# Nanobody substitutions against a cyclic nucleotide-binding domain protein

The target was a cyclic nucleotide-binding domain-containing protein from Hyphomicrobiales.

Target sequence: MDFRQLARGLGTVINYAAGDVVFREGDEPAHAYIVLTGRIEVSSRGKLIEEVSEGRAFGIVSLIDRKPRSATAKAIAPSEIALVDAKQFRFMVETTPNFIWYVLSEVVDRLRATNSAL

Starting nanobody, numbered sequentially rather than by an antibody scheme: QVQLVESGGGLVQAGGSLRLSCAASGSTSNLVYMGWYRQAPGKQRELVAAISRSGITLYGDFVKGRFTISRGNAKNTVYLQMNSLSVEDTAVYYCAANLREPGYSYDPYWGQGTQVTVSS

Predicted starting complex, target first:
Amino acid sequence: MDFRQLARGLGTVINYAAGDVVFREGDEPAHAYIVLTGRIEVSSRGKLIEEVSEGRAFGIVSLIDRKPRSATAKAIAPSEIALVDAKQFRFMVETTPNFIWYVLSEVVDRLRATNSAL
Amino acid sequence: QVQLVESGGGLVQAGGSLRLSCAASGSTSNLVYMGWYRQAPGKQRELVAAISRSGITLYGDFVKGRFTISRGNAKNTVYLQMNSLSVEDTAVYYCAANLREPGYSYDPYWGQGTQVTVSS
Repeated sequence: MDFRQLARGLGTVINYAAGDVVFREGDEPAHAYIVLTGRIEVSSRGKLIEEVSEGRAFGIVSLIDRKPRSATAKAIAPSEIALVDAKQFRFMVETTPNFIWYVLSEVVDRLRATNSAL
Repeated sequence: QVQLVESGGGLVQAGGSLRLSCAASGSTSNLVYMGWYRQAPGKQRELVAAISRSGITLYGDFVKGRFTISRGNAKNTVYLQMNSLSVEDTAVYYCAANLREPGYSYDPYWGQGTQVTVSS
């Protein structure tokens, strides 16, 4: 399933240079993020949790539970990212049934990655 | 393949109203949403409003309740009722349709745009 064009059309596209920080641990969540091109590194307390590639998402968990970011996200290559706020995210979930299965898969993968990092 | 034809743009005084319409023709069975975007000179295109097949709506923050998107009886037509217009609403307004294509992509289709000009 490829949701990049849906996110591009409904959200806001931001370009990040390699080394740019997208968000830091402790930040208030405002968006979920879908990688259109490039690569993002997600880390916590200096430890790599995950690398996020094209077509994948990050920042979903904090948008759902409304808690501060538990990790830092940084572009490790020039990256084009679709930013999706809470109401845009809800619109995608409610209008595109396959999108909820994509979200569930991302959440499950993050849970397993977090457990493995313990 | 989908074609989109906009109408209803024009010149209006500040505080006034306009109603835009967009008719879609072609294969619309895979429609995810129809909507309106706008682009002023020197600015990025921005979402004004979207409406899904089931009638769920999304508005850009700048709308602040002034605009209403709706569907026609045939569901292949969308309308944008624009009230309390200000000079900042001057832009080309584009109708858009987002369809689920084979291979699970969501390719947008665009109309040619209709000019809305708000004079003070």

All structures and changes in binding described here were predicted by computer, and none was measured in the lab.

## Leu58Thr/Arg100Leu

With Leu58Thr in CDR2 and Arg100Leu in CDR3, the variant ranked far worse than the starting design. Leu58 had rested against the target's Lys87, Gln88 and Phe91, while Arg100 had only grazed target Asn98. The variant could not be placed confidently on the target. A shorter, more polar threonine may have covered Phe91 poorly, although this pair did not separate the two effects.

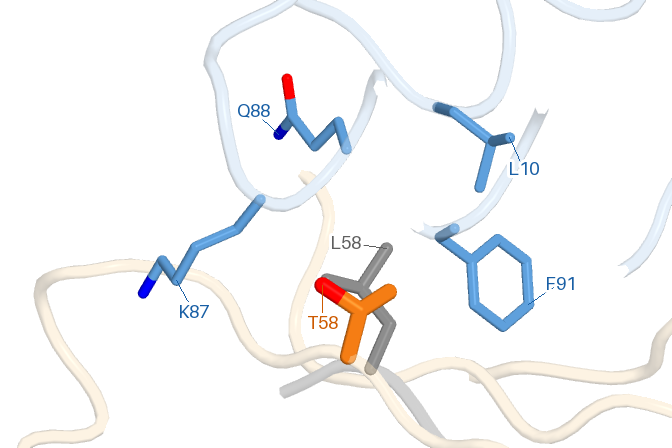
Leu58Thr beside target Leu10, Lys87, Gln88 and Phe91, with the old side chain in gray, the new one in orange and target residues in blue. Dashes in these pictures mark polar contacts in a single prediction; the text follows the consensus of the predictions, so the two can differ.

## Tyr33Lys

The CDR1 substitution Tyr33Lys was predicted to be strongly deleterious. In the starting design, the tyrosine lay against target Leu6, Leu10 and Phe91, a hydrophobic patch formed by helical residues. With lysine, no reliable binding mode emerged. A flexible, charged side chain was probably a poor replacement for a broad ring on such a greasy surface.

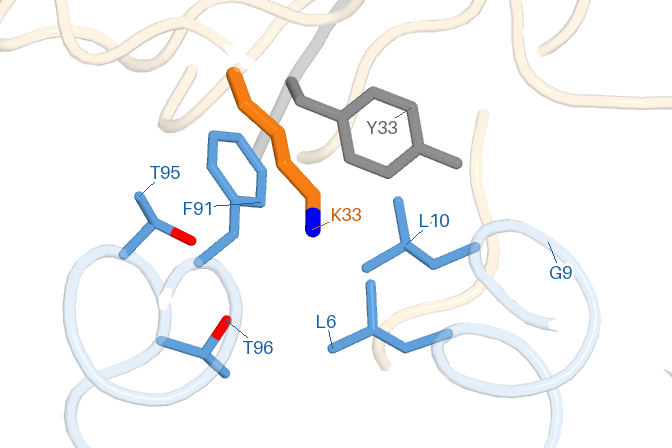
Tyr33Lys with target Leu6, Gly9, Leu10, Phe91, Thr95 and Thr96.

## Val32Ile/Tyr33Gly

Combining Val32Ile and Tyr33Gly in CDR1 made the modelled interface deteriorate sharply. Val32 had been only lightly in contact with target Thr95 and Thr96, whereas Tyr33 had covered the hydrophobic patch. The variant's position on the target was uncertain. Removing the ring was the likelier cause, given the result with lysine, but a contribution from isoleucine could not be excluded.

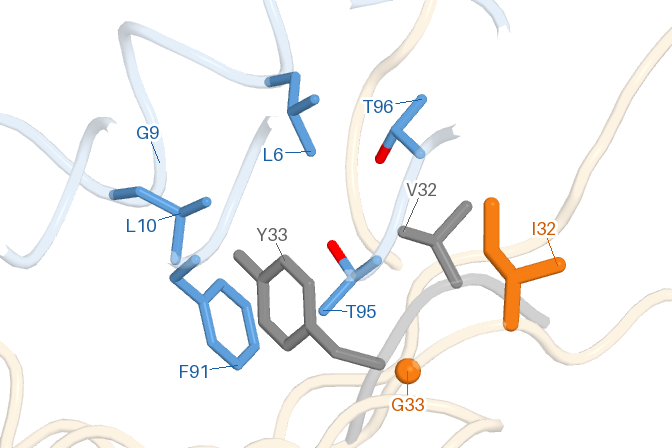
Val32Ile/Tyr33Gly laid onto the earlier design's pose, with target Leu6, Leu10, Phe91, Thr95 and Thr96.

## Leu58Val

On its own, Leu58Val ranked far below the starting design. Leucine's contacts with target Lys87, Gln88 and Phe91 gave way to a complex too uncertain to interpret. Valine is also hydrophobic, but like threonine it is shorter and branches next to the backbone. This suggested that position 58 depended on reach and shape as well as nonpolar character.

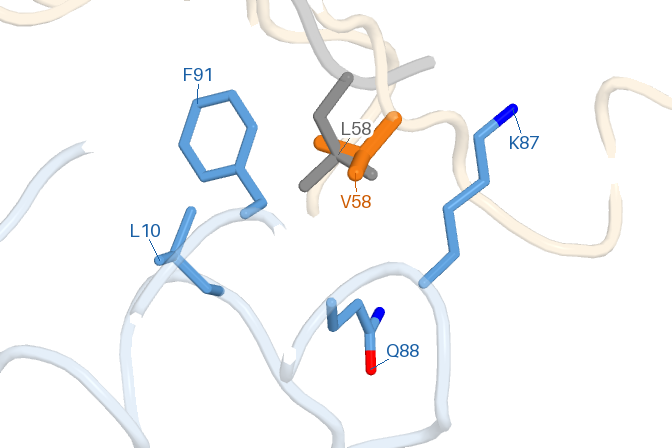
Leu58Val with target Leu10, Lys87, Gln88 and Phe91.

## Val32Trp

Val32Trp ranked worse, leaving the starting sequence as the best design so far. Where valine had brushed target Thr95 and Thr96, tryptophan leaned on target Pro97. Elsewhere, binder Asp107 gained contact with target Gln5, and binder Tyr104 lost its packing against target Met1. The bulky ring may have found its new partner at the expense of the neighboring CDR3 fit.

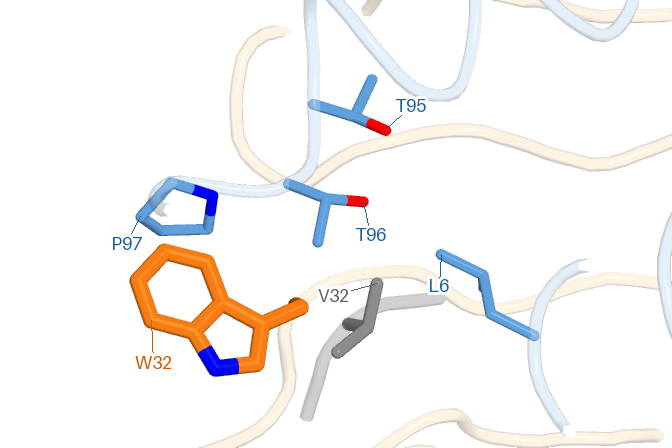
Val32Trp with target Leu6, Thr95, Thr96 and Pro97.

## Ser52Asp/Arg100Lys/Tyr106Ala

The triple substitution Ser52Asp/Arg100Lys/Tyr106Ala was predicted to be highly deleterious. Ser52 in CDR2 had sat against target Thr95, Arg100 had been peripheral, and Tyr106 in CDR3 had nestled against target Phe3, Leu6 and Thr96. No convincing arrangement was found for the variant. Losing the aromatic ring and bringing a charge up to Thr95 were both plausible costs.

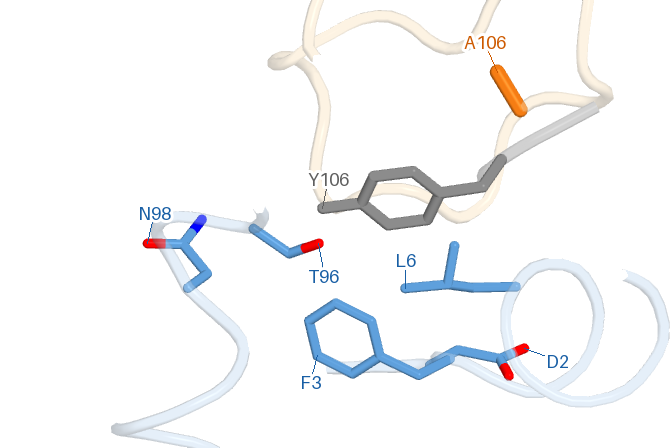
Tyr106Ala with target Asp2, Phe3, Leu6, Thr96 and Asn98.

## Ser52Asn

With Ser52Asn alone, the modelled interface improved. Asparagine kept serine's contact with target Thr95, added a hydrogen bond to it and reached target Phe91. Its slightly longer, neutral side chain seemed well suited to a spot where a hydroxyl group sat beside an aromatic ring.

The surrounding binder residues also adjusted. Val32 settled against target Thr95 as Ile56 lost that contact, and Tyr106 formed hydrogen bonds to target Thr96 and Asn98. This variant became the best design so far, and Asn52 was carried forward.

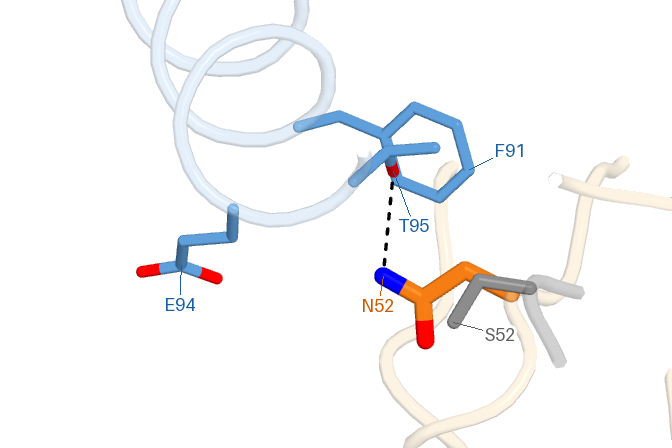
Ser52Asn with target Phe91, Glu94 and Thr95.

## Tyr106Leu

Introduced into the Asn52 design, Tyr106Leu ranked far worse. Tyrosine had combined packing against target Phe3, Leu6 and Thr96 with hydrogen bonds to target Thr96 and Asn98. Leucine kept none of these and merely skimmed target Gln5. Hydrophobicity alone was apparently insufficient at a site that accommodated a long, flat ring with a polar tip.

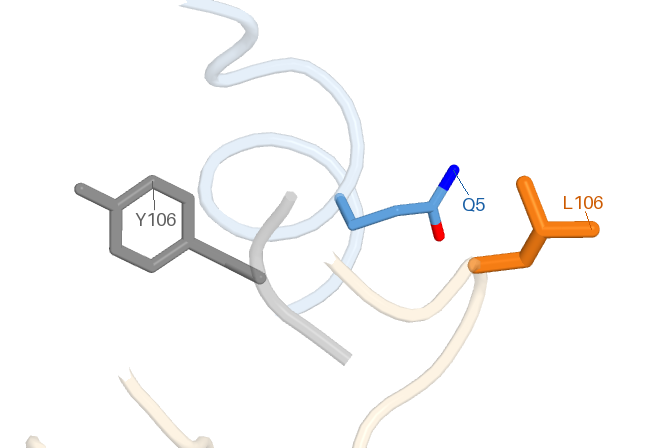
Tyr106Leu near target Gln5, with the old binder laid onto the new pose.

## Val32Asn/Ile56Phe/Tyr59Trp

Val32Asn in CDR1, together with Ile56Phe and Tyr59Trp in CDR2, caused a steep deterioration of the modelled interface. Val32 had contacted target Thr95, Ile56 had lain against target Glu94, and the backbone of Tyr59 had hydrogen-bonded to target Lys87. The variant had no dependable placement, so its contacts could not show which substitution was responsible.

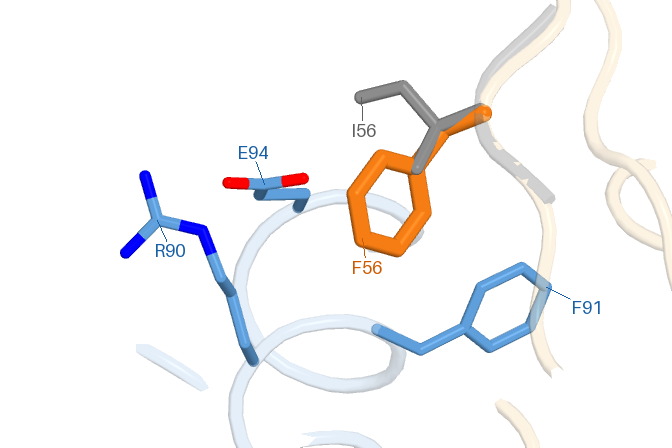
Ile56Phe laid onto the earlier design's pose, with target Arg90, Phe91 and Glu94.

## Asn52Gln

Asn52Gln, which lengthened the side chain by one methylene group, was predicted to be strongly deleterious. Asparagine had fitted against target Phe91 and Thr95 and hydrogen-bonded to the latter, but the glutamine variant could not be positioned with confidence. Since both residues end in an amide, the difference was probably geometric: the longer chain may have overshot Thr95 or crowded the helix.

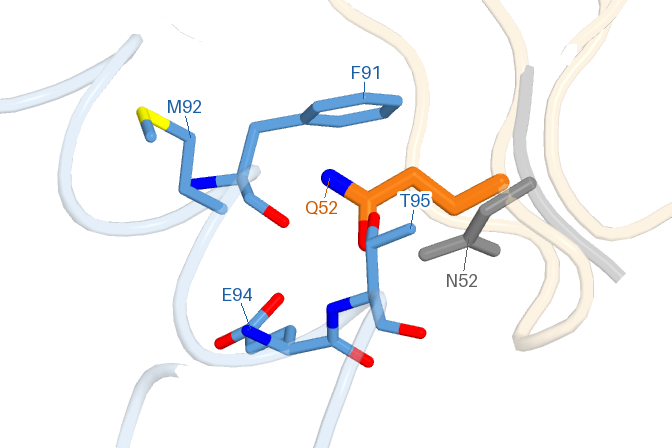
Asn52Gln laid onto the earlier design's pose, with target Phe91, Met92, Glu94 and Thr95.

## Arg100Glu/Tyr106Asp

The acidic CDR3 pair Arg100Glu/Tyr106Asp ranked far below the Asn52 design. Arg100 had made no consistent contact, and glutamate only grazed target Asn98. Aspartate at 106 lost tyrosine's packing and hydrogen bonds without finding a stable partner. The nanobody also shifted, and its Tyr33 lost contact with target Leu10. A small carboxylate probably suited target Phe3 and Leu6 poorly, though the charge reversal at 100 may also have mattered.

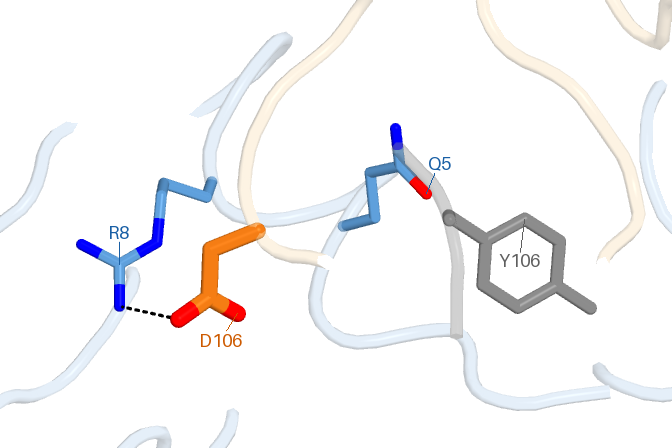
Tyr106Asp near target Gln5 and Arg8, with the old binder laid onto the new pose.

## Ile56Leu/Tyr104Gly

Ile56Leu in CDR2 and Tyr104Gly in CDR3 were together predicted to be beneficial. Isoleucine had rested on target Glu94, and leucine reached both Glu94 and Phe91. Tyr104 had lain against target Met1, whereas glycine made only glancing contact with Met1 and Asp2. Binder Tyr106 lost its hydrogen bonds to target Thr96 and Asn98, which hinted that its packing mattered more than those bonds.

Leucine's different branching may have improved coverage of Phe91, but neither substitution was tested alone. Both joined Asn52 in the best design so far.

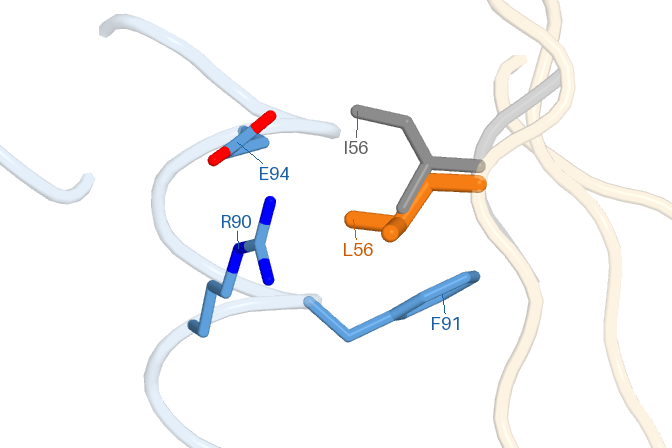
Ile56Leu with target Arg90, Phe91 and Glu94.

## Asn52Asp/Gly104Arg/Tyr106Gly

Under Asn52Asp/Gly104Arg/Tyr106Gly, the modelled interface deteriorated severely. The substitutions put a charge where Asn52 had met target Phe91 and Thr95, added bulk near target Met1 and Asp2, and removed the ring that had covered target Phe3, Leu6 and Thr96. No trustworthy complex resulted. As in the earlier aspartate variant, the effect at 52 could not be separated from the loss of Tyr106.

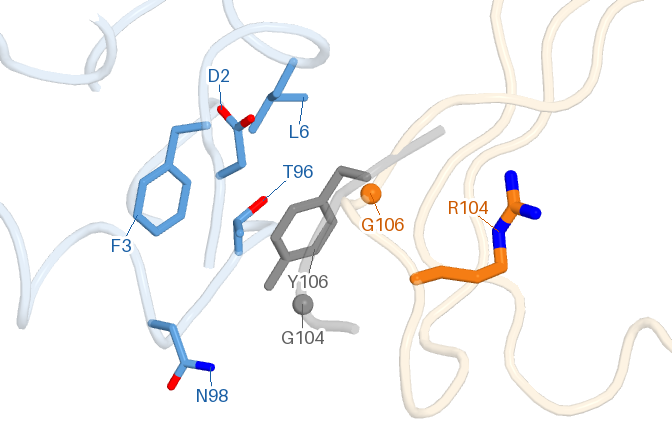
Gly104Arg and Tyr106Gly with target Asp2, Phe3, Leu6, Thr96 and Asn98.

## Asn52Arg/Gly104Tyr

Pairing Asn52Arg with the reversion Gly104Tyr gave a variant that ranked far worse than the best design so far. Its binding mode was unresolved. Tyrosine at 104 had been compatible with earlier complexes, so suspicion fell mainly on arginine, which was probably too long for asparagine's place against target Phe91 and Thr95. That reading agreed with the glutamine result.

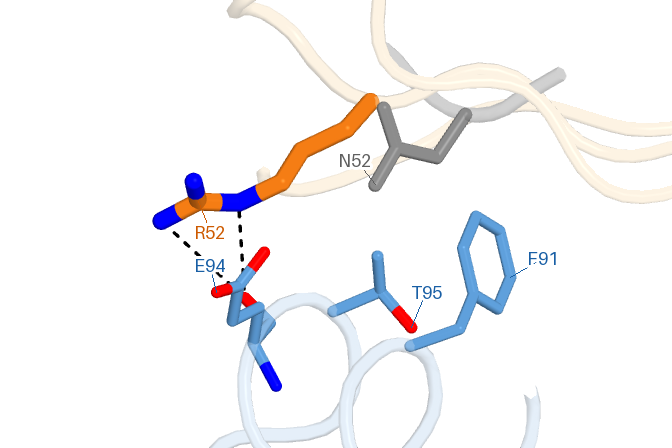
Asn52Arg with target Phe91, Glu94 and Thr95.

## Thr57Gln/Tyr106Arg

For Thr57Gln/Tyr106Arg, the predicted effect was strongly deleterious. Position 57 in CDR2 brushed target Phe91 with either residue. Arginine at 106, however, left tyrosine's site on target Phe3, Leu6 and Thr96 and scarcely reached Gln5. Binder Gly103 and Ser105 gained backbone hydrogen bonds with target Asp2, and Ser105 also bonded to the backbone of target Leu6. These polar contacts apparently could not compensate for the lost aromatic packing.

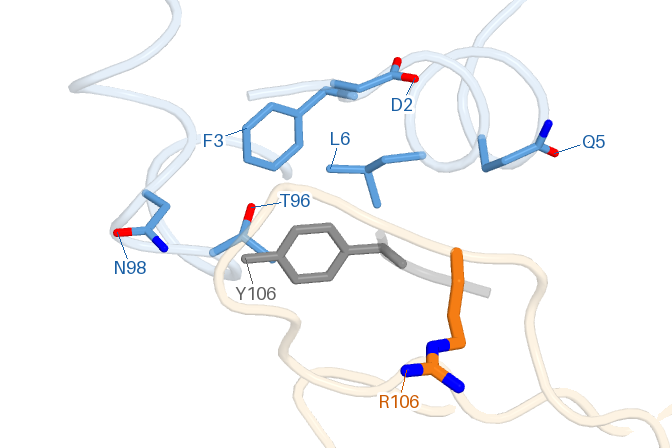
Tyr106Arg with target Asp2, Phe3, Gln5, Leu6, Thr96 and Asn98.

## Ile51Leu/Tyr106Asn

The Ile51Leu/Tyr106Asn variant ranked much worse. In CDR2, leucine at 51 remained as marginal to target Phe91 as isoleucine had been. Asparagine at 106 made a hydrogen bond to the backbone of target Asp2 but gave up the packing against Phe3, Leu6 and Thr96. The missing ring again seemed the likelier explanation.

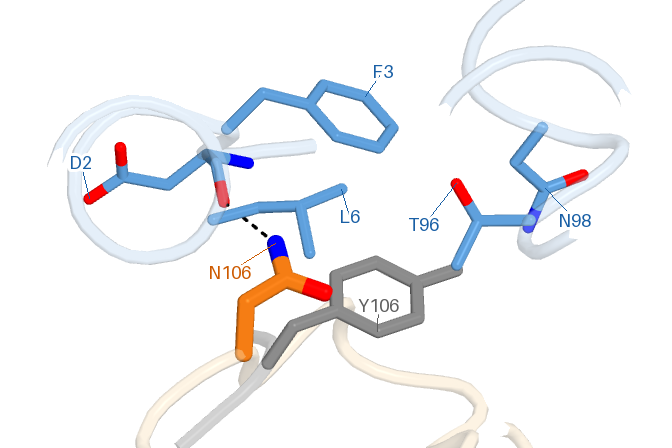
Tyr106Asn with target Asp2, Phe3, Leu6, Thr96 and Asn98.

## Ser54Arg/Asn98Met/Arg100Ser

Ser54Arg in CDR2, combined with Asn98Met and Arg100Ser in CDR3, improved the modelled interface. The binder's Asn98 had hardly reached target Leu6, but methionine packed against it, and binder Pro108 gained contact with target Gln5. Arg54 lightly touched target Glu94, where serine had lacked a stable partner. Ser100 gave up arginine's faint contact with the target's own Asn98.

A flexible, nonpolar methionine was a plausible match for Leu6, and Arg54 may have added some attraction to Glu94, but their contributions were not isolated. All three substitutions were carried into the best design so far.

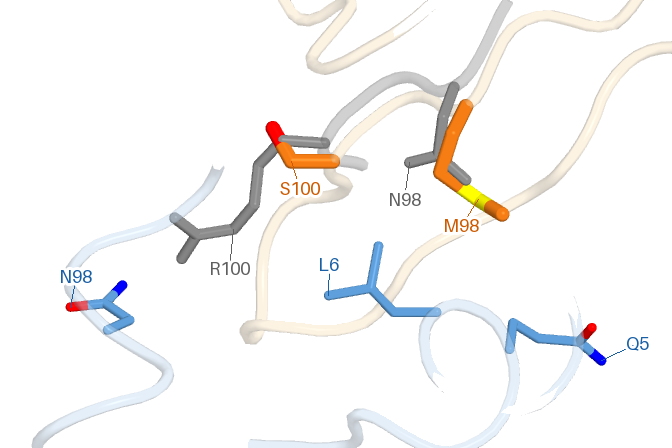
Binder substitutions Asn98Met and Arg100Ser with target Gln5, Leu6 and Asn98.

## Ser105Tyr/Tyr106Lys

Ser105Tyr/Tyr106Lys, which effectively moved the tyrosine back one place in CDR3, ranked worse. Ser105 had only skimmed target Asp2. The new Tyr105 lay against target Met1, Phe3 and Leu6 and hydrogen-bonded to Thr96, taking over much of Tyr106's role, while Lys106 just grazed target Gln5.

The backbone hydrogen bond with target Asp2 passed from binder Gly104 to Gly103, and binder Asp107 bonded to target Gln5. Binder Val32 and Pro108 lost their packing against target Thr95 and Gln5, respectively. The relocated ring may explain why the decline was milder than in other variants lacking Tyr106. Neither substitution was kept.

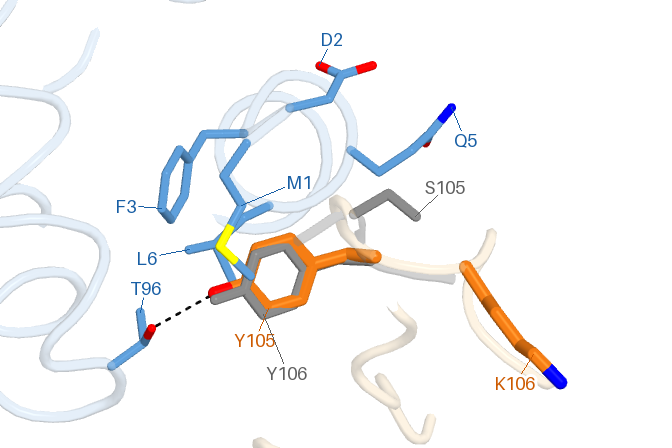
Ser105Tyr/Tyr106Lys with target Met1, Asp2, Phe3, Gln5, Leu6 and Thr96.

## The final design

The best design overall carried Ser52Asn/Ser54Arg/Ile56Leu/Asn98Met/Arg100Ser/Tyr104Gly. It ranked far better than the starting nanobody, and its interface was predicted with confidence.

Final sequence: QVQLVESGGGLVQAGGSLRLSCAASGSTSNLVYMGWYRQAPGKQRELVAAINRRGLTLYGDFVKGRFTISRGNAKNTVYLQMNSLSVEDTAVYYCAAMLSEPGGSYDPYWGQGTQVTVSS

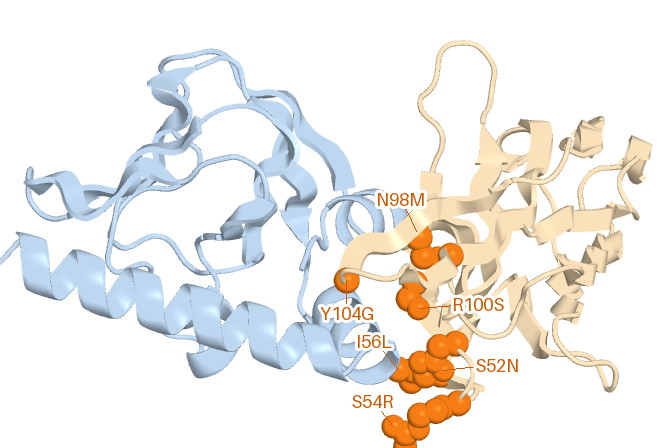
The final complex, with the target in pale blue, the binder in pale orange and side chains that differ from the start as orange spheres.

## What this target wants from a binder

The predictions favored close coverage of the target's hydrophobic Phe3, Leu6, Leu10 and Phe91. Binder tyrosines were central: Tyr33 spanned target Leu6, Leu10, Phe91 and Thr95, while Tyr106 covered target Phe3, Leu6 and Thr96. Every variant that replaced either ranked worse, even when new hydrogen bonds appeared.

In CDR2, the predictions favored precise size and shape: leucine at 58 against target Leu10, Lys87, Gln88 and Phe91, and a compact, neutral asparagine at 52 to hydrogen-bond with target Thr95. Leu56 and Met98 extended the nonpolar coverage, although each arrived alongside other substitutions.

Around this core, binder Val32 met target Thr95, and the Gly104 backbone bonded to target Asp2. The framework contributed too, through Tyr37 on target Gly9, Leu47 on target Leu10 and a salt bridge from Asp61 to target Lys87, despite the like charge of nearby target Asp85. Those framework positions were never varied.

The predictions argued against short, beta-branched residues at 58, long side chains at 52, tryptophan at 32 and, most consistently, giving up the aromatic ring at 33 or 106.